The surface the binder covers is built mostly from two helical stretches of the target, with nearby loops along one edge. It offers three kinds of chemistry: a cluster of acidic side chains on one helix, basic side chains on the other, and a greasy area running from the helices into the loops. The target is a DUF218 domain-containing protein from the fungal family Ceratobasidiaceae, and the sequence shown may be only one domain of it. The binder is a nanobody, a single antibody domain that makes contact mainly through three loops, CDR1, CDR2 and CDR3.

Target sequence: MDHLIMVPGHAIWKGGDPSEYEKDSEWVLDVAQAGRGNPKAFYAHIAKGAELALADKNSLLVFSGGQTRKPTHLTEAQSYLSLALASKLLPTTSSDTFLRATTEDFALDSYQNLIFSIARFKERTGRYPNRITVVGFGVKKQRFEKLHARAIRWPVKSFSYVGVDVVDQVDLEVAEDGEHKNGFIPYMHDLYGCHDFLAAKRRSRNSAARFHPYYTSAPELVGLLDWCPPSRHLLFSGPLPWSRRA

Starting nanobody: QVQLVESGGGLVQAGGSLRLACIASGRRVSWYDRAWFRQAPGKEREFVAAISSVDGSTYYGESVKGRFTISRDNAKNTVYLQMNRLKPEDTAVYFCAADRVIALFWELQEEYDFWGQGTQVTVSS

In silico complex, binder last:
Amino acid sequence: MDHLIMVPGHAIWKGGDPSEYEKDSEWVLDVAQAGRGNPKAFYAHIAKGAELALADKNSLLVFSGGQTRKPTHLTEAQSYLSLALASKLLPTTSSDTFLRATTEDFALDSYQNLIFSIARFKERTGRYPNRITVVGFGVKKQRFEKLHARAIRWPVKSFSYVGVDVVDQVDLEVAEDGEHKNGFIPYMHDLYGCHDFLAAKRRSRNSAARFHPYYTSAPELVGLLDWCPPSRHLLFSGPLPWSRRA
Amino acid sequence: QVQLVESGGGLVQAGGSLRLACIASGRRVSWYDRAWFRQAPGKEREFVAAISSVDGSTYYGESVKGRFTISRDNAKNTVYLQMNRLKPEDTAVYFCAADRVIALFWELQEEYDFWGQGTQVTVSS
């Protein structure tokens, strides 16, 4: 396997009737997500990720997102995989598991969705990926391509972002402005999400105090995982498995 | 999508001045950093100057530092390159480029998604 397909989670499916996936009541949502048709987009991301994984036998599908909601013990990633299986978007074996799909259950933001999914790929395959495809909201494409992938020095030619949006989302300008203000600009000033505003958001999403294993399972990434520079524009320059330049 | 149109190129004597303009059109063009690159015949494309969309910080290639000035007029969505004390070595096609890039990647042409068609600058001796 050499291709990471990553679907970041945005909420937690409660595990009810999969045919009711469009209903807000079937999800643990933030207040800002309610009444906006977001569950249709979550399902569309899951379905696109499954489609891409079935089309590439060298891929590993990783749903990524931790236990980010207080009222549930579930992670975003586990809930996404559960919905994919319940909706029959992935084939099952006699062991009831599609072997080229898994969860990354510790990420607390979009930067961690990327770096932790790379570590999770290493845990499952014994190697780092050569190519990454991320599936999510179209408005987040530049956050991933221009900020997150660059923060880890991932090669441009081997990183793709597939934007999947639903047809009845009516406030695209509002979504664009919100992404600019609350996503792109904060990460432009804090590439690794480890200062002030972004650090506080990350901490608030981990009330269950879950700590990731990647220092142990992906030791080549320890320098990157610990990187939080005082200069918010200073890239990690140490060795990485996908980049030999310092 | 962003579209970029350069203007202001031409023939000038060594020691003279030219001012290039790059007009941007499209959605949210004020969110994009702008840069100038140049390519002389038979040579690789070379970074000239860049200006940040966020704080207006400016960056210059070593060969033009002190002679060229990049500036931005947000009301017109236009970025200018004022080129003074021109040398024959400055002869090239000058390209405007745009991207949502942060300051750390100004010099890397592969980081820029949008490019103009270029404008010729010729400096006679």

Numbering simply counts along each chain as shown. Both the poses and the verdicts here are computed: a model's view of the interface, not an assay, decides each one.

In the starting pose, CDR1 faces the acidic cluster. The binder's Arg27 pairs with the target's Glu176, Arg28 pairs with Glu176 and Asp177, and Trp31 lies against Glu176, Asp177 and His180. Tyr32 hydrogen-bonds to Gln142. From CDR2, Val54 rests on Met188. CDR3 covers the rest: Asp99 and Asp113 form salt bridges with Lys146, Glu111 with Arg150, and Arg100 hydrogen-bonds to Gln142 and His180 while lying against Phe184. Ile102 meets Met188 and Leu191, Leu104 meets His233 and Leu235, and Phe105 covers Arg150 and Leu235. As each swap is named, pause and guess its effect before reading on.

The first variant is R28G, in CDR1. It comes out far behind in the prediction, so the starting design remains the current lead. Arg28 had been paired with the target's Glu176 and Asp177; with glycine there, the model no longer settles on a reliable pose, so no new contacts can be read. A likely reason is the loss of a positive charge facing two acids, since glycine has no side chain to offer in return.

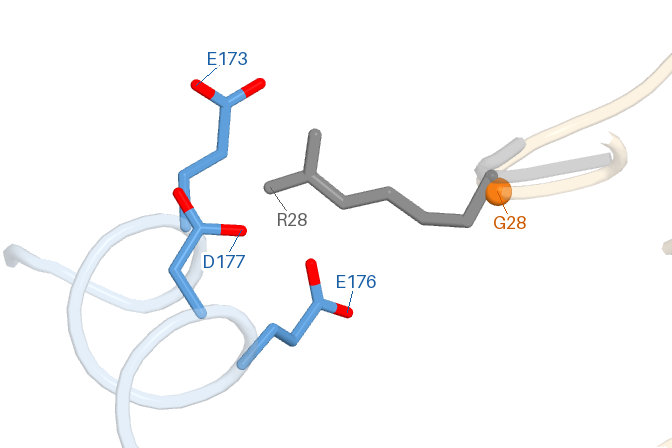
R28G laid onto the earlier design's pose, with the old side chain in gray, the new one in orange and the target's Glu173, Glu176 and Asp177 in blue. In every panel, a dashed line is a polar contact in that particular model; the text counts only contacts that most of the models share.

Next comes I102V, in CDR3. The swap is predicted to be neutral, and the current lead stays as it is. Ile102 sits against the target's Met188 and Leu191, whereas Val102 rests on Leu147 instead. Both side chains are greasy and differ little in size, which probably explains why this hydrophobic area accepts either.

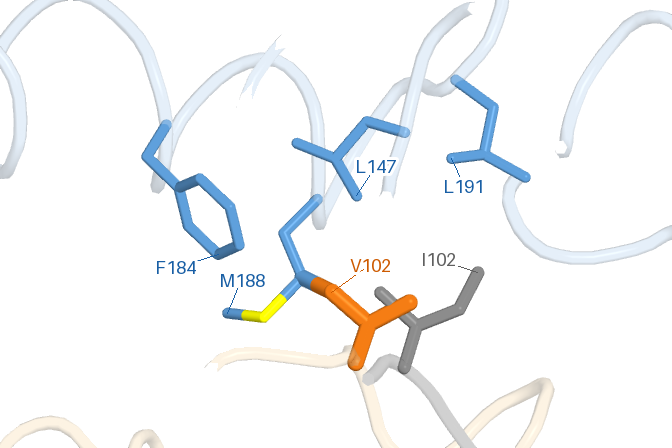
Close-up of I102V with the target's Leu147, Phe184, Met188 and Leu191.

The W31R variant returns to CDR1, replacing a large aromatic side chain with a charged one. Predicted binding is much weaker, and the swap is dropped. Trp31 had covered the target's Glu176, Asp177 and His180, but the arginine variant yields no pose the model trusts. Although a positive charge might seem welcome beside two acids, it apparently does not replace the broad aromatic surface of tryptophan.

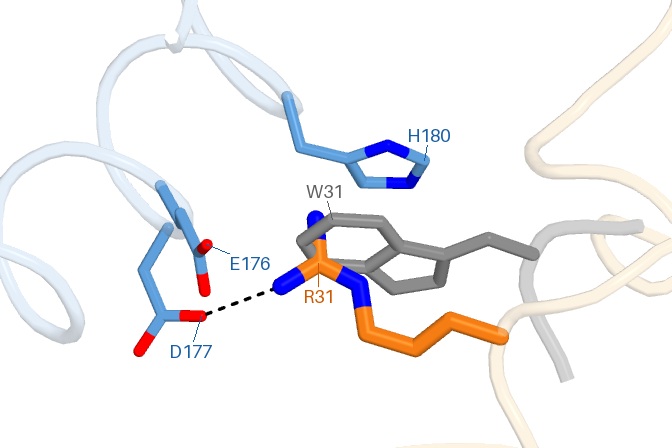
Close-up of W31R with the target's Glu176, Asp177 and His180.

F105R puts a positive charge in CDR3, close to a target arginine. The prediction sees essentially no change, and the current lead is kept. Phe105 lies against the target's Arg150 and Leu235; Arg105 only grazes Leu235 and has no steady contact with Arg150. On those contacts one might expect a penalty, so they do not explain the neutral result.

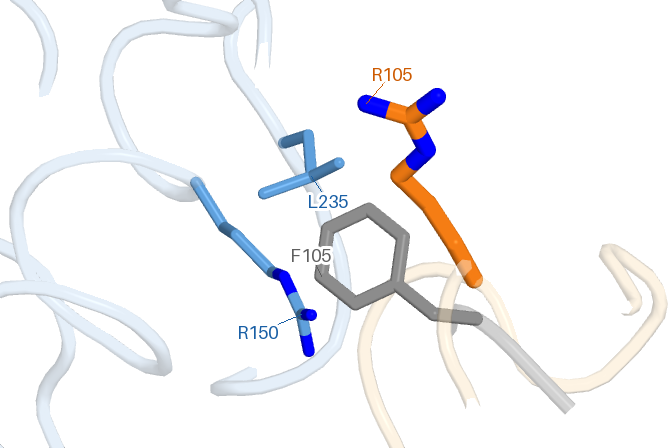
Close-up of F105R with the target's Arg150 and Leu235.

With R28Y, position 28 receives an aromatic side chain that can still hydrogen-bond. It is nonetheless predicted to be strongly deleterious, and Arg28 stays. The salt bridges to the target's Glu176 and Asp177 cannot form without the charge, and once more the model finds no dependable pose. Tyrosine has size and polarity but no positive charge, which is probably what the acidic cluster misses.

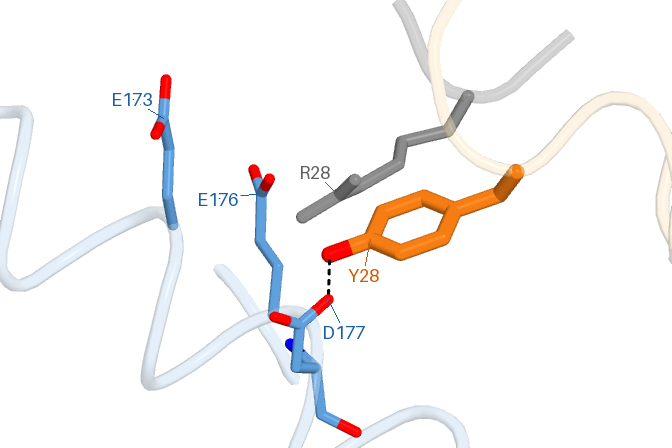
Close-up of R28Y with the target's Glu173, Glu176 and Asp177.

V29L is a small change next door in CDR1, from one greasy side chain to a slightly larger one. It brings a predicted gain and becomes the current lead, so Leu29 is carried forward. Neither Val29 nor Leu29 has a steady contact with the target. The interface therefore does not explain the improvement; an effect within the nanobody itself is possible, but nothing here shows it.

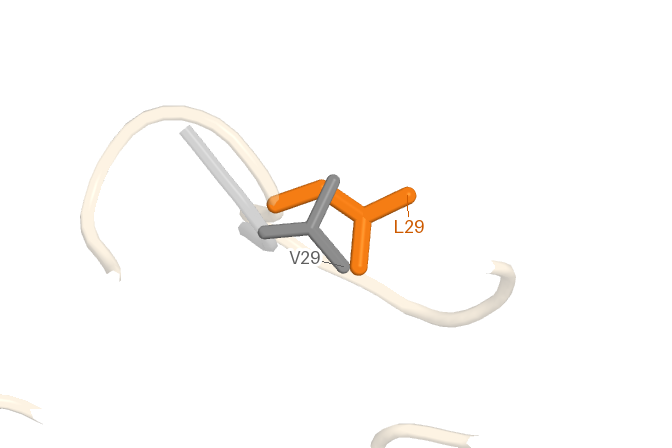
Close-up of V29L, with no target residue close enough to be drawn.

On this new lead, F105E tests the opposite charge at position 105. The variant comes out behind in the prediction and is set aside. Phe105 had covered the target's Arg150 and Leu235; Glu105 forms a salt bridge with Arg150 but gives up the contact with Leu235. Elsewhere, the binder's Asp99 now lies against Lys146 and Leu104 reaches Leu191, while Arg100 loses its hydrogen bond to Gln142 and Ile102 leaves Leu147 and Leu191. The new charge pair evidently does not make up for the whole set of changes, though the contacts do not single out a cause.

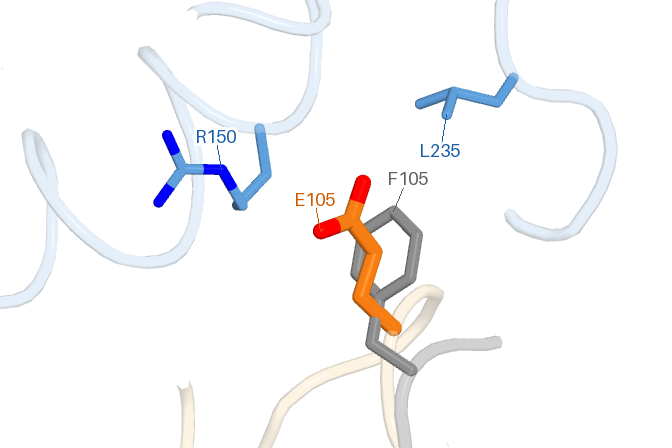
Close-up of F105E with the target's Arg150 and Leu235.

R27Y asks of position 27 what R28Y asked of its neighbor. A loss is predicted, and Arg27 is retained. Arg27 forms a salt bridge with the target's Glu176; Tyr27 still reaches that residue, but with a hydrogen bond. The binder's Arg28 gains a salt bridge with Glu173, while Arg100 no longer lies against Gln142. The simplest inference is that an uncharged side chain is a poorer match for this acidic patch, even when it keeps a polar contact.

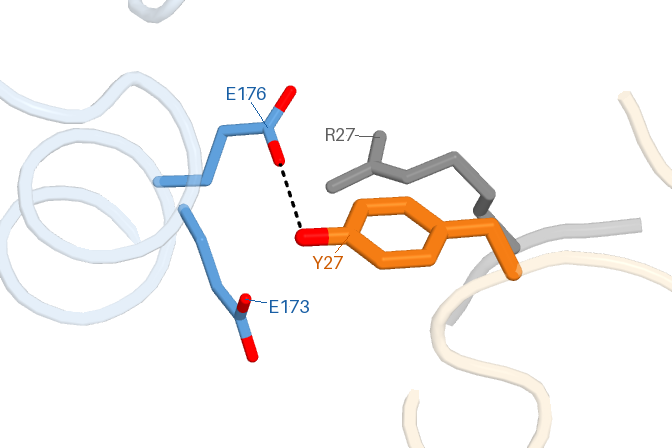
Close-up of R27Y with the target's Glu173 and Glu176.

Y112I replaces an aromatic side chain near the end of CDR3 with a smaller, greasy one. Predicted binding is much stronger, and Ile112 joins Leu29 in the current lead. Neither the tyrosine nor the isoleucine has a steady contact with the target, yet the whole pose shifts. The binder's Arg28 now also lies against Glu176, Tyr59 hydrogen-bonds to His233 and Val101 meets Lys146. In exchange, Arg100 leaves Gln142, and Ile102 leaves Leu147 and Leu191. The benefit may come through this rearrangement, but the contacts do not show how residue 112 causes it.

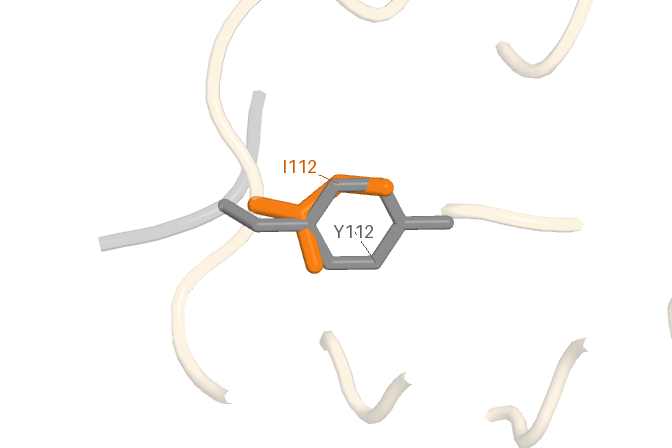
Close-up of Y112I, with no target residue close enough to be drawn.

F105I keeps position 105 greasy but removes the aromatic ring. The variant is predicted to be deleterious, so Phe105 remains. In this lead, Phe105 covers the target's Arg150, Leu191 and Leu235, and Ile105 keeps only Arg150 and Leu235. The binder's Leu104 picks up Leu191 and Glu111 pairs with Arg150, but Arg28 stops lying against Glu176. Isoleucine's smaller surface may account for part of the loss, though the neutral F105R result in the starting design warns against a firm rule.

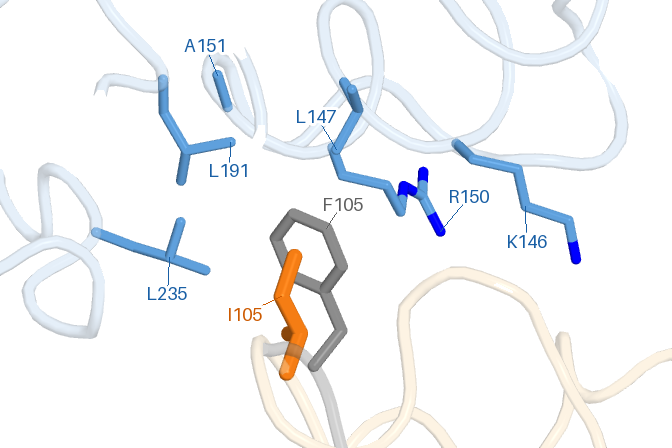
Close-up of F105I with the target's Lys146, Leu147, Arg150, Ala151, Leu191 and Leu235.

D99Q, in CDR3, trades an acid for a neutral amide. Predicted binding is weaker, and the current lead is unchanged. Asp99 forms a salt bridge with the target's Lys146, whereas Gln99 makes only slight contact with it. Glutamine is polar but uncharged, so the lost attraction between opposite charges is a reasonable explanation.

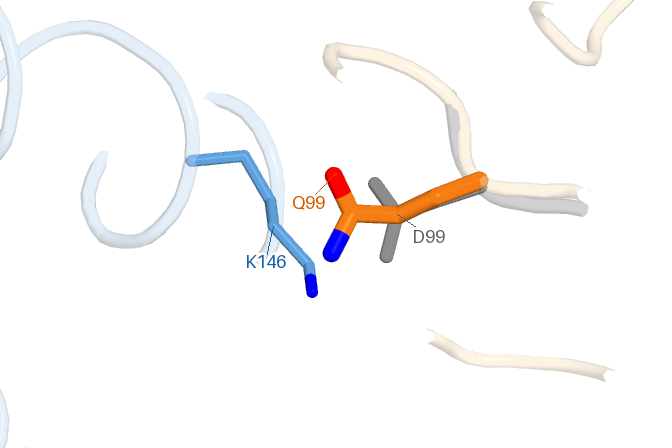
Close-up of D99Q with the target's Lys146.

R28G is now tried again, this time on the lead carrying Leu29 and Ile112. It falls behind in the prediction once more, though by less than in the starting design, and Arg28 is kept. Here Arg28 pairs with the target's Glu176 and Asp177, lies against Glu176 and hydrogen-bonds to the backbone of Glu173. Gly28 has no steady contact, and the binder's Arg27 also loses its salt bridge with Glu173. Both tests are consistent with a need for positive charge at this position.

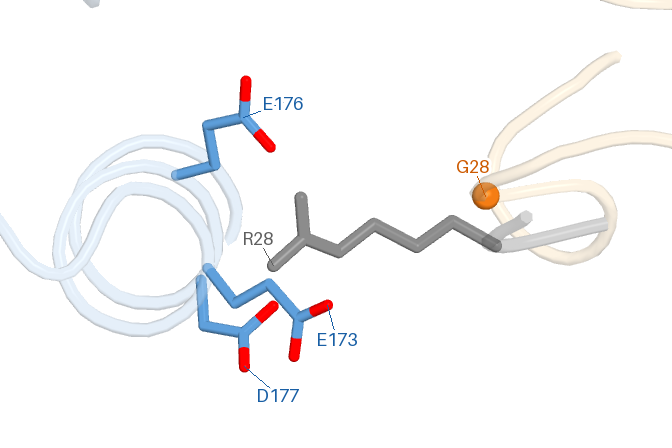
Close-up of R28G in the later lead with the target's Glu173, Glu176 and Asp177.

In CDR2, V54Q exchanges a greasy side chain for a longer polar one. It is predicted to be neutral, so the swap is not adopted. Val54 touches the target's Met188 and His189, and Gln54 keeps Met188 alone. The binder's Leu104 gains His233, while Arg27 loses Glu173, Trp31 loses Asp177 and Tyr59 loses its hydrogen bond to His233. Retained contact with Met188 may help glutamine pass here, but the contacts do not explain why the other losses carry no visible cost.

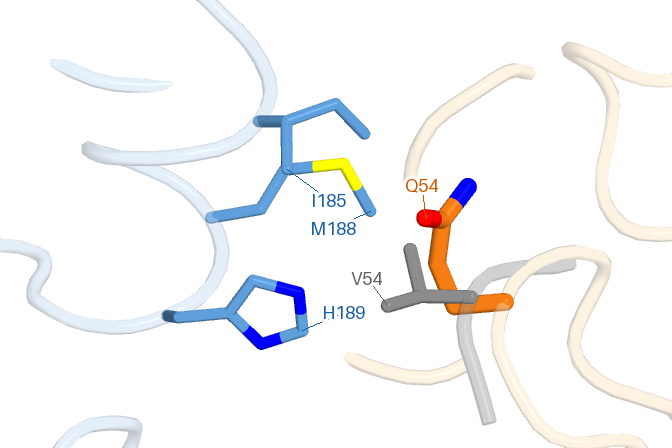
Close-up of V54Q with the target's Ile185, Met188 and His189.

A103S adds a small polar group in CDR3. The variant comes out ahead in the prediction, and Ser103 enters the current lead beside Leu29 and Ile112. Ala103 makes only slight contact with the target's His233; Ser103 makes similarly light contact with Met188, Arg232 and His233. The binder's Leu104 also gains Leu191. A small polar side chain plausibly suits the neighborhood of Arg232 and His233, but such light contacts support only a tentative explanation.

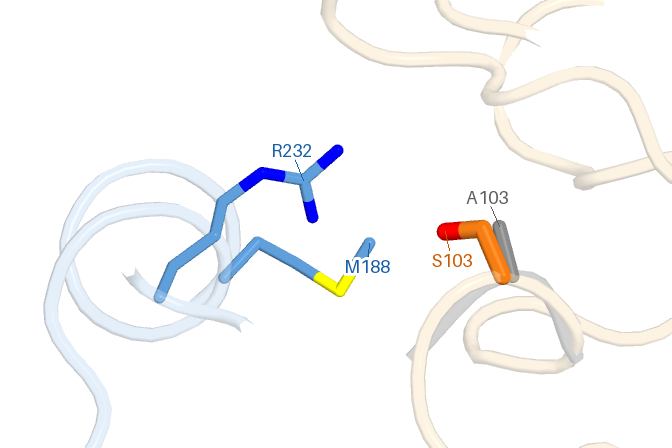
Close-up of A103S with the target's Met188 and Arg232.

W31R is also repeated on this improved lead. Again it is predicted to be strongly deleterious, and Trp31 stays. This time a pose can be read: Arg31 forms a salt bridge with the target's Asp177 and lies against His180, but the contact with Glu176 is gone. The binder's Arg28 loses its contacts with Glu176 and its hydrogen bond to the backbone of Glu173. Arg100 gains Gln142, and Glu111 gains Arg150 along with a hydrogen bond from its backbone to Lys146. As before, one added charge seems a poor exchange for tryptophan's broad aromatic surface.

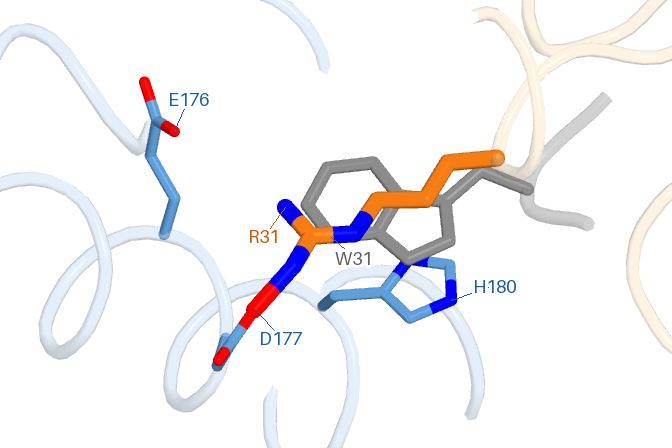
Close-up of W31R in the later lead with the target's Glu176, Asp177 and His180.

L104D places an acid in CDR3 where the binder had a greasy side chain. The predicted loss is large, and Leu104 is retained. Leu104 lies against the target's Met188, Leu191 and His233. Asp104 instead forms a salt bridge with Arg232 and a hydrogen bond to His233, leaving Met188 and Leu191. The binder's Glu111 gains contacts with Lys146 and Arg150, while Val54 loses His189. The likely problem is that a charged side chain cannot replace greasy contact with methionine and leucine, even with a basic partner nearby.

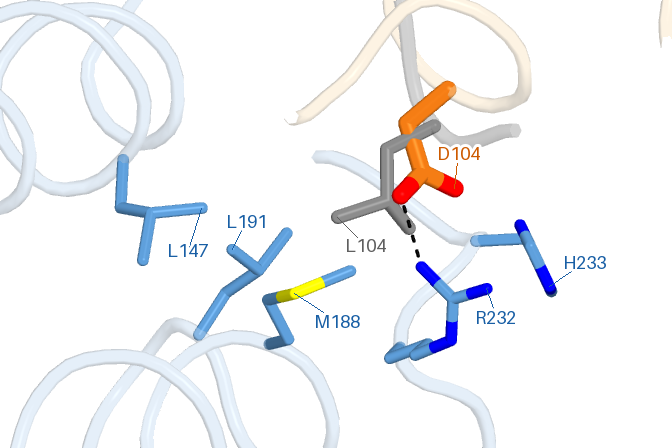
Close-up of L104D with the target's Leu147, Met188, Leu191, Arg232 and His233.

The best design overall is therefore the lead carrying V29L + Y112I + A103S, which is predicted to bind far better than the starting nanobody.

Final nanobody: QVQLVESGGGLVQAGGSLRLACIASGRRLSWYDRAWFRQAPGKEREFVAAISSVDGSTYYGESVKGRFTISRDNAKNTVYLQMNRLKPEDTAVYFCAADRVISLFWELQEEIDFWGQGTQVTVSS

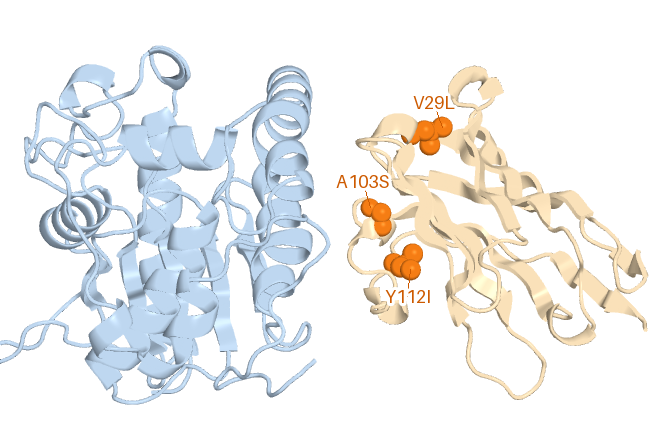
The whole final complex, with the target in pale blue, the binder in pale orange and the side chains that differ from the start as orange spheres.

What does this target want from a binder? The predictions favor positive charge at positions 27 and 28, facing the target's Glu173, Glu176 and Asp177. Tyrosine falls short at both, and glycine fails at 28 in two different leads. Beside them, position 31 favors the broad aromatic surface of tryptophan over Glu176, Asp177 and His180; arginine is a poor substitute each time. On the other helix, Lys146 favors a negative charge at position 99. Toward the loops, position 104 should stay greasy to cover Met188 and Leu191, and an acid there is best avoided.

Other positions call for more caution. Phenylalanine is the safest choice at 105, since glutamate and isoleucine both lose ground, but arginine's neutral showing means the requirement is not strict. Positions 54 and 102 tolerate the single alternative tried at each. Serine is favored over alanine at 103, on slender contact evidence. Leucine at 29 and isoleucine at 112 are favored without touching the target steadily, a reminder that residues outside the direct contacts can matter too. Overall, the predictions favor matching charge to charge at the acidic and basic patches, keeping the greasy area greasy, and not assuming that a new salt bridge will repay the loss of a well-placed aromatic or hydrophobic side chain.